# Minibinder variants against 2-amino-4-hydroxy-6-hydroxymethyldihydropteridine pyrophosphokinase

Bacterial target sequence: MRIFIGIGSNLGDRRKNIERVIEEIKHLNIIKVKKVSNLYETEPVGGPPQDKFLNGVIEIETSISPKILLALLKTIEEEMGRKPSDVKWGPRQIDLDILLFGDLVIDDFDLKIPHPLMHKRRFVIEPLSEIAPEVMHPVLNKSISELFSPLKSNEKQ

Starting binder sequence: MKKKKRKKGGKRDDELIQMKEDFELLGELFKEARNEGDNKLLPRLGVVYIKIMSLARKYLKRQ

Computed backbone of the complex, before any changes:
């Protein structure tokens, strides 16, 4: 089963933060990291003024469930310093999101898979199209490359 | 055990069944991590357990 995780950082040494979290995930013997995208810089969405995000996507394999995976990713985010005492809408050392979990469609109050906004976000679709252009979005019934095509036409070079 | 999907609309029963399966899987993960001496995973599984417990309480309150 092919599983894709979005990774973002906009606080501190953003590249080092992302590289460190990928290393932490690799050390978990219950998760195998298959592919890692390049990192892309994007403007922050909403909230107060803050530094640009650096975003990427990884492909993983695991036998754990989506809910356990979500809880594990949240635990790692917390270890990386996503503290409640920071500005509520402010910079984060690390964001981890489940984008796709095979062909699963989950719509729970605590977990939505596919990620409901992934198809609208170039900072998700671009790195995902780099490592898995052929993967199908199970709700939209389009490949990642098909989802990326209209987002490329809107980009300012 | 009788499946209650027809009586309760199905989705909530499926969620509770999934939560039970998650707790069973988490128990196996603890056992394996302890047996292998995985000092990076063990404390994280403890935090994961608390998060899954909190989630289970939220599902029960939504009845």
């Amino acid at each position: 089963m092919r599983i894709f995780i979005g990774i973002g950082s906009n606080l501190g040494d953003r590249r080092k933060n992302i590289e460190r979290v990928i290393e932490e995930i690799k050390h978990l013997n219950i998760i195998k990291v298959k592919k890692v995208s390049n990192l892309y810089e994007t403007e922050p969405v909403g909230g107060p003024p803050q530094d640009k995000f650096l975003n990427g996507v990884i492909e993983i394999e695991t036998s754990i469930s989506p809910k356990i995976l979500l809880a594990l990713l949240k635990t790692i985010e917390e270890e990386m310093g996503r503290k409640p005492s920071d500005v509520k809408w402010g910079p984060r050392q690390i964001d981890l999101d489940i984008l796709l979990f095979g062909d699963l469609v989950i719509d729970d109050f605590d977990l939505k898979i596919p990620h409901p906004l992934m198809h609208k976000r170039r900072f998700v679709i671009e790195p995902l199209s780099e490592i898995a252009p052929e993967v199908m979005h199970p709700v939209l019934n389009k490949s990642i490359s098909e989802l990326f095509s209209p987002l490329k036409s809107n980009e300012k070079q | 055990m009788k499946k209650k999907k027809r009586k309760k609309g199905g989705k909530r029963d499926d969620e509770l069944i999934q939560m039970k399966e998650d707790f069973e899987l988490l128990g196996e993960l603890f056992k394996e991590a302890r047996n292998e001496g995985d000092n990076k995973l063990l404390p994280r599984l403890g935090v994961v357990y608390i998060k899954i417990m909190s989630l289970a309480r939220k599902y029960l309150k939504r009845q």

Nothing here comes from a binding experiment; every structure and outcome is a prediction.

## E15V, L26V and L55S

In the starting design, the first parent, E15 and L26 belong to helix 1: E15 sits near the like-charged target D108, and L26 grazes target I68. L55, in helix 2, rests against target K67, F109 and D110. With all three mutated, the variant ranks about level, and the parent stays. V15 makes no lasting contact, V26 meets I68, and S55 hydrogen-bonds to D110. These small gains may offset the lost leucine packing.

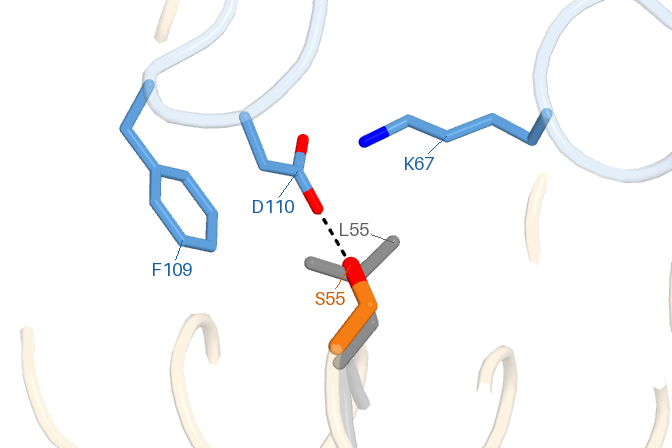
Binder L55S beside target K67, F109 and D110, with the old side chain gray, the new one orange and target residues blue. Dashes in these pictures mark polar contacts in a single prediction; the discussion ignores those that don't recur across predictions.

## K11A, L55H and K58P

Binder loop residue K11 brushes target D107, while L55 and K58 share target F109. Predicted binding is far weaker. H55 lies against target D110 and hydrogen-bonds to it, but A11 and P58 hold no contacts, and binder Y59 and R62 also leave F109. Proline lacks the backbone NH a helix needs, so P58 may distort the end of helix 2.

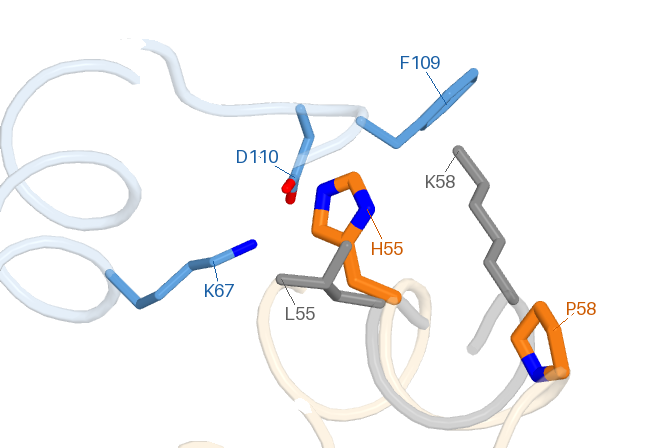
Binder L55H and K58P with target K67, F109 and D110.

## K51F and R62L

K51, midway along binder helix 2, lies across target A71, K74 and T75 and forms a salt bridge with E78. Binder R62 leans on target F109. The calculation strongly disfavors this pair. F51 touches target L70 and A71 but cannot pair with E78, and L62 disengages. Binder L29, L41 and L55 also lose packing, suggesting a disturbance across the interface.

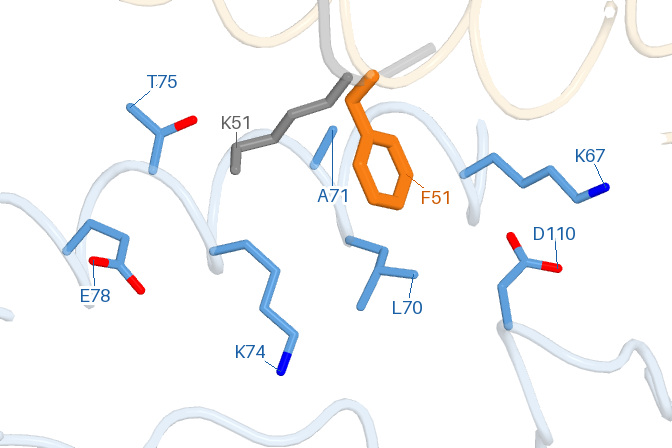
Binder K51F with target K67, L70, A71, K74, T75, E78 and D110.

## K40G and R62I

Binder K40 forms a salt bridge with target E24 near the start of helix 2, and R62 meets target F109 at the far end. Predicted affinity decreases. I62 retains F109, while G40 only skims target L28. The missing charge pair and glycine's poor helix propensity are plausible causes, although R62I may contribute.

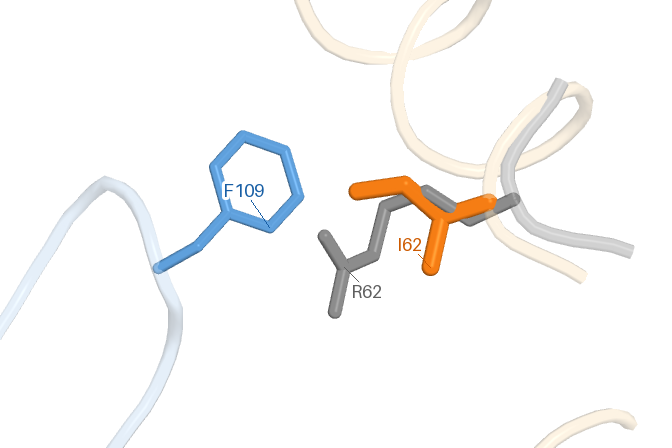
Binder R62I next to target F109.

## L26K, L41G and K51R

These mutations replace binder L26 at the edge of target I68, L41 against target I30, and K51 with its bridge to target E78. The variant ranks far lower. Its placement on the target is too uncertain to read contacts from. Arginine preserves the charge at 51, so suspicion falls more readily on removing the two leucines.

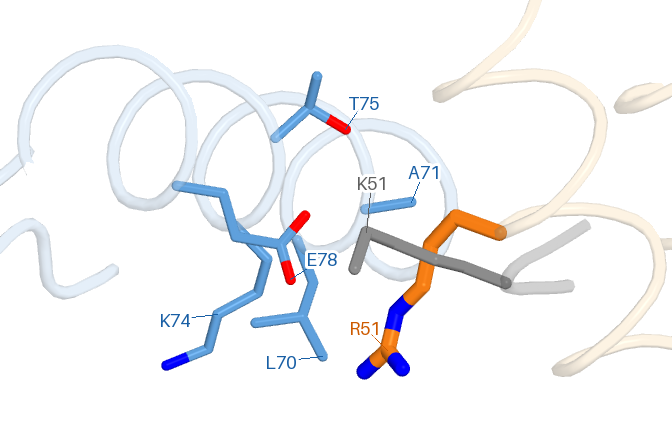
Binder K51R with target L70, A71, K74, T75 and E78.

## R44H and L55E

Binder R44 forms salt bridges with target E24 and E79 and lies along T75. L55 occupies the target patch of K67, F109 and D110. Predicted affinity drops sharply. H44 hydrogen-bonds to E24 and touches target L28 and L72, but a short, mostly neutral histidine cannot bridge the glutamates. E55 puts negative charge beside D110, and binder K58 and Y59 lose F109. Both mutations probably spoil the electrostatic match.

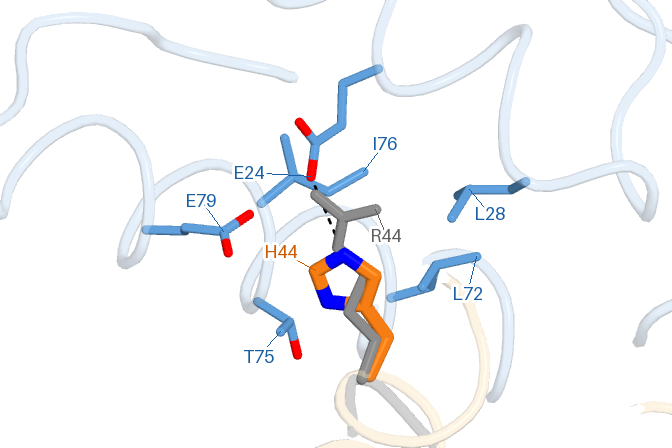
Binder R44H with target E24, L28, L72, T75, I76 and E79.

## E15K and Y59V

Binder E15 faces target D108. Y59 hydrogen-bonds to target K67, D108 and D110 and rests on F109. Predicted binding is essentially unchanged, so the parent is retained. K15 only just reaches D108, and V59 keeps F109 without the hydrogen bonds. Either those bonds are worth little or the charge reversal compensates for them.

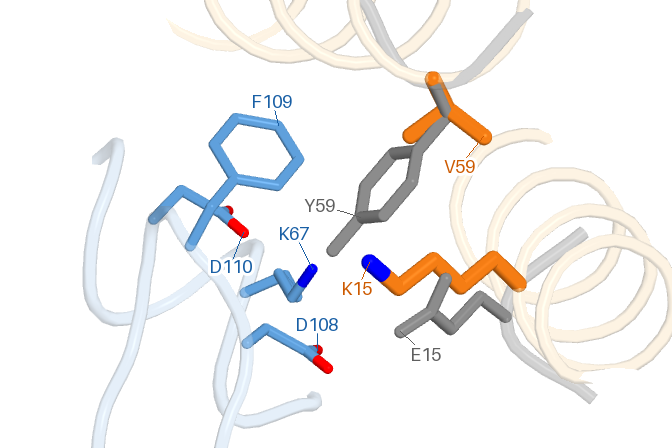
Binder Y59V and E15K with target K67, D108, F109 and D110.

## D22I and L41S

D22, in binder helix 1, hydrogen-bonds to target S65 and contacts I68, while L41 covers target I30. This variant is heavily disfavored by the calculation. No reliable bound arrangement emerges. Isoleucine cannot make the aspartate's hydrogen bond and serine offers little nonpolar surface, but their effects cannot be separated.

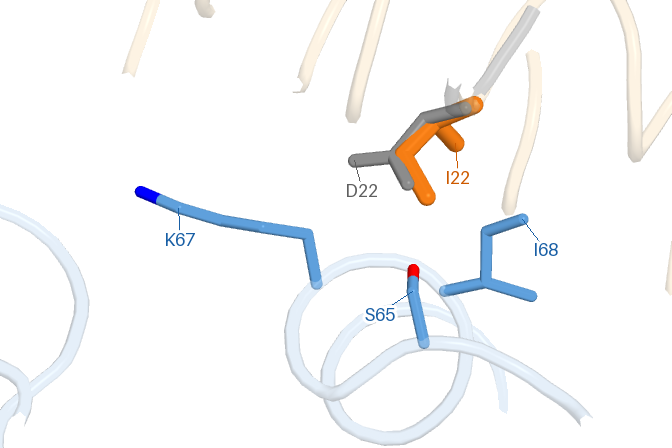
Binder D22I near target S65, K67 and I68, with the variant overlaid on the parent's pose.

## L41F, K51S and L55E

Three binder helix 2 residues change: L41 at target I30, K51 at target A71, K74, T75 and E78, and L55 at target K67, F109 and D110. Predicted binding weakens greatly. Again the docking is uncertain, so only general chemistry applies: serine is too short to replace lysine's packing, and glutamate could repel D110.

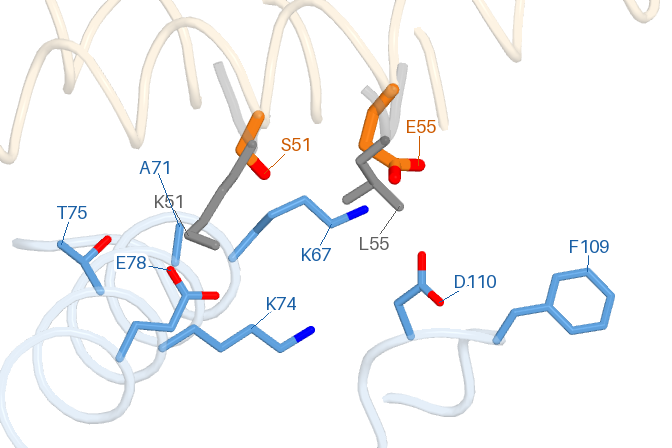
Binder L55E and K51S with target K67, A71, K74, T75, E78, F109 and D110.

## L41Y, V47I and R62V

In the parent, L41 touches target I30, V47 target T75, and R62 target F109. The triple mutant falls far below it in rank. Y41 meets target H27 and L28 instead of I30, I47 keeps T75, and V62 loses F109. Binder R44 shifts its packing from target E79 to I76, and L29 and K51 release target I64 and K74. Smaller and larger residues at 41 have both fared badly, hinting that leucine fits best, though none was tested alone.

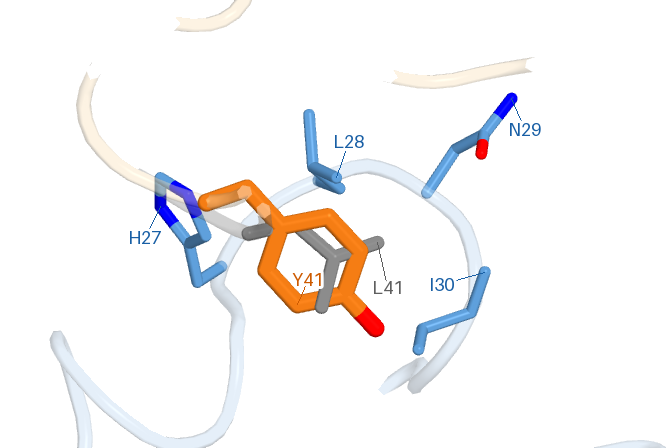
Binder L41Y with target H27, L28, N29 and I30.

## K5Y and I52L

K5, in the binder's N-terminal loop, has no persistent target partner. I52, in helix 2, sits against target K67, I68 and A71. Predicted affinity increases, and this variant becomes the parent. Y5 settles against target L104 and I106. L52 retains only K67, while binder L29 picks up I68. An aromatic ring covering a new hydrophobic patch is an appealing explanation, but I52L may share the credit.

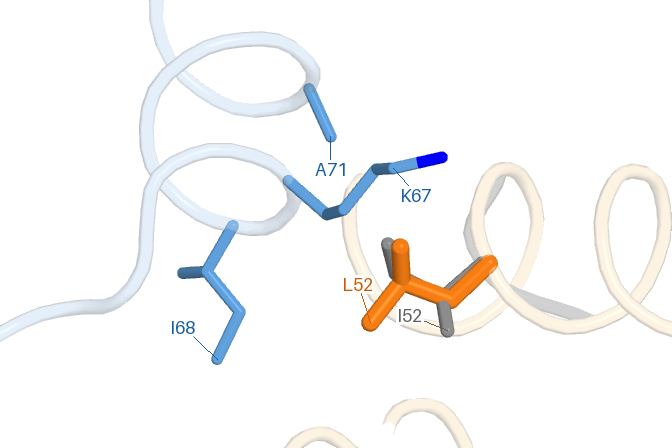
Binder I52L with target K67, I68 and A71.

## L26I and L52A

Binder L26 still grazes target I68, and L52 contacts target K67. The variant ranks much lower than the new parent. I26 engages I68 and binder R44 gains target I76, but A52 loses touch. Binder L29 leaves I68, and Y59 gives up its hydrogen bonds to target K67 and D108. Since branched valine was tolerated at 26, lost bulk at 52 is the likelier cause.

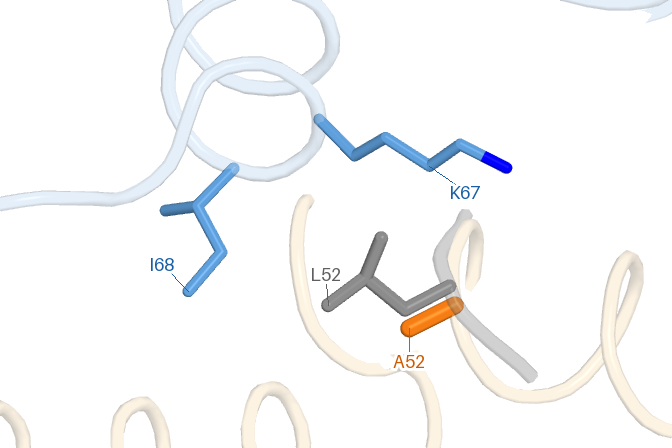
Binder L52A with target K67 and I68.

## M1H and D22W

Binder M1 has no regular contact, and D22 hydrogen-bonds to target S65. The calculation shows no clear preference, and neither mutation is kept. H1 stays free. W22 lies against target K67, while binder L25 and L52 lose target I64 and K67, respectively. The large ring may repay the lost interactions, so the S65 bond appears replaceable.

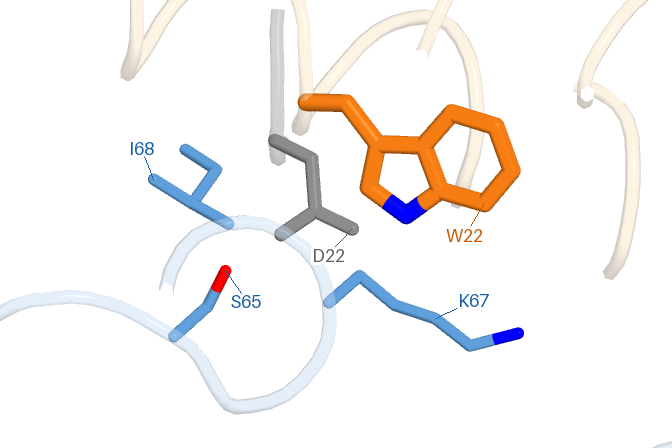
Binder D22W with target S65, K67 and I68.

## D22A, E36L and K40H

Binder D22 and E36 hydrogen-bond to target S65 and N29, respectively; in this parent K40 only skirts target E24 and H27. Predicted binding is much weaker. A22 makes glancing contacts, L36 has no stable partner, and H40 rests on H27. Binder L25, L29 and D38 gain packing, while L52 loses target K67. Unlike tryptophan, alanine offers little in exchange for the S65 bond, which may explain part of the decline.

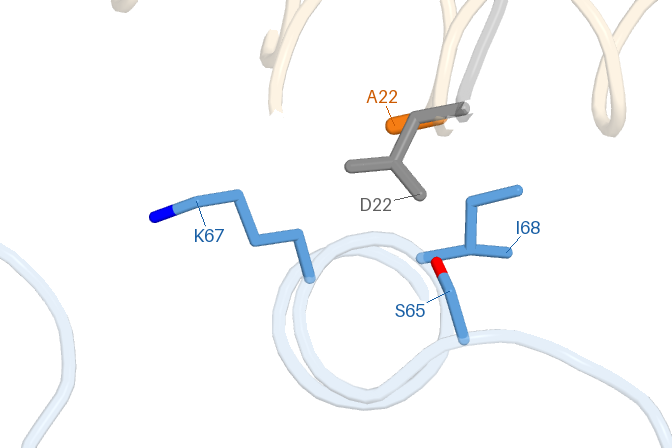
Binder D22A with target S65, K67 and I68.

## E15R and K58E

Binder E15 has no consistent contact in this parent, and K58 lies against target F109. The variant is favored by the calculation, so both mutations carry forward. R15 lies along target D108 and forms a salt bridge with it. E58 keeps F109, although binder Y59 loses its hydrogen bonds to target K67 and D108. Arginine may pair with D108 better than the earlier lysine or valine could, but K58E is not excluded as a cause.

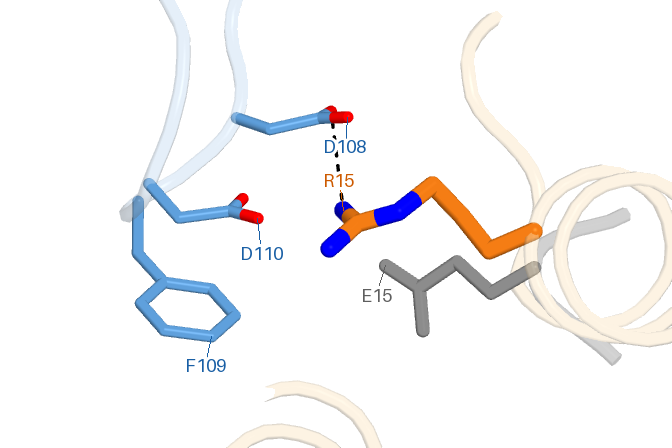
Binder E15R with target D108, F109 and D110.

## K4N, F30M and L55M

Binder K4, in the loop, and F30, in helix 1, make no sustained target contact. L55 now touches target F109 and D110. This combination ranks higher and takes over as parent. N4 and M30 remain off the interface, M55 contacts target K67 and D110, and binder R15 gains a salt bridge to D110. Flexible methionine may suit this patch, though the other mutations could act indirectly.

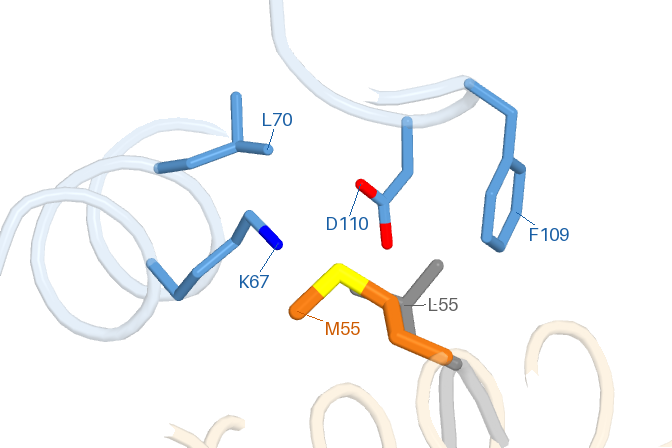
Binder L55M with target K67, L70, F109 and D110.

## K3T and K31E

Neither binder K3, in the loop, nor K31, in helix 1, engages the target. Predicted affinity holds about steady, and the parent stands. T3 and E31 are equally uninvolved, which probably explains why even a charge reversal passes unnoticed.

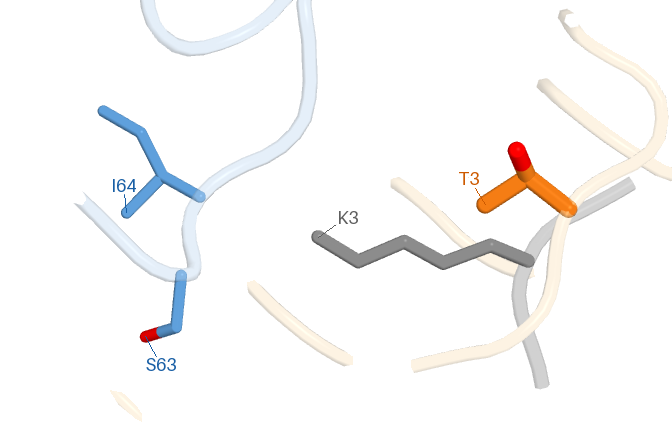
Binder K3T with target S63 and I64.

## K2F and K3T

Binder loop residues K2 and K3 both lack a settled target partner. The ranking hardly moves, and the mutations are not adopted. F2 touches the target's M1, T3 stays free, and binder R44 adds target L28. The contacts do not explain why this extra packing brings no gain.

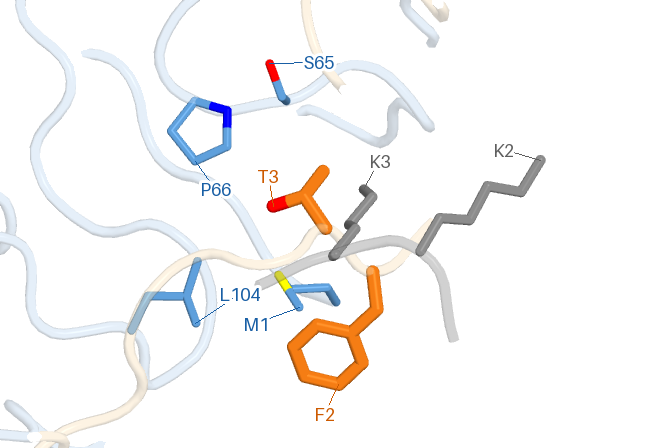
Binder K2F and K3T with target M1, S65, P66 and L104, with the parent overlaid on the variant's pose.

## The final design and the target's preferences

The best design carries K4N, K5Y, E15R, F30M, I52L, L55M and K58E. It ranks far higher than the start, and its interface is predicted with confidence.

Final binder sequence: MKKNYRKKGGKRDDRLIQMKEDFELLGELMKEARNEGDNKLLPRLGVVYIKLMSMAREYLKRQ

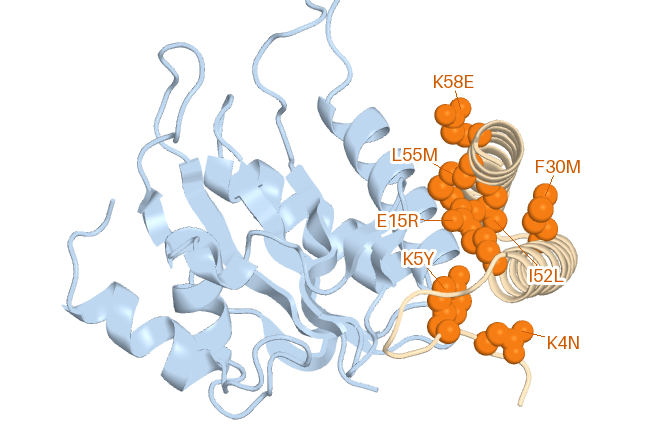
The final complex, with the target pale blue, the binder pale orange and side chains that differ from the start as orange spheres.

The predictions favor a binder whose helix 2 combines nonpolar packing with long, positive side chains. Binder K40, R44 and K51 pair with target E24, E79 and E78. L41 covers target I30, V47 and V48 meet target T75, A71 and L72, and L52 and M55 lie against target K67. Binder E58, Y59 and R62 gather around target F109, where packing seems more important than the tyrosine's hydrogen bonds.

In helix 1, the calculation favors designs with arginine at 15, facing target D108 and D110. Binder L25 covers target I64 and I68, and position 22 accepts aspartate or tryptophan. The N-terminal loop extends the interface: Y5 rests on target P66, L104 and I106, while K7 forms a salt bridge with target D103 and a backbone hydrogen bond with V105.

The predictions argue against replacing binder L41, R44, K51 or R62, shrinking 22 or 52 to alanine, placing an acid at 55, or putting glycine or proline into helix 2. Every variant changes several residues, so these preferences are inferences from combinations.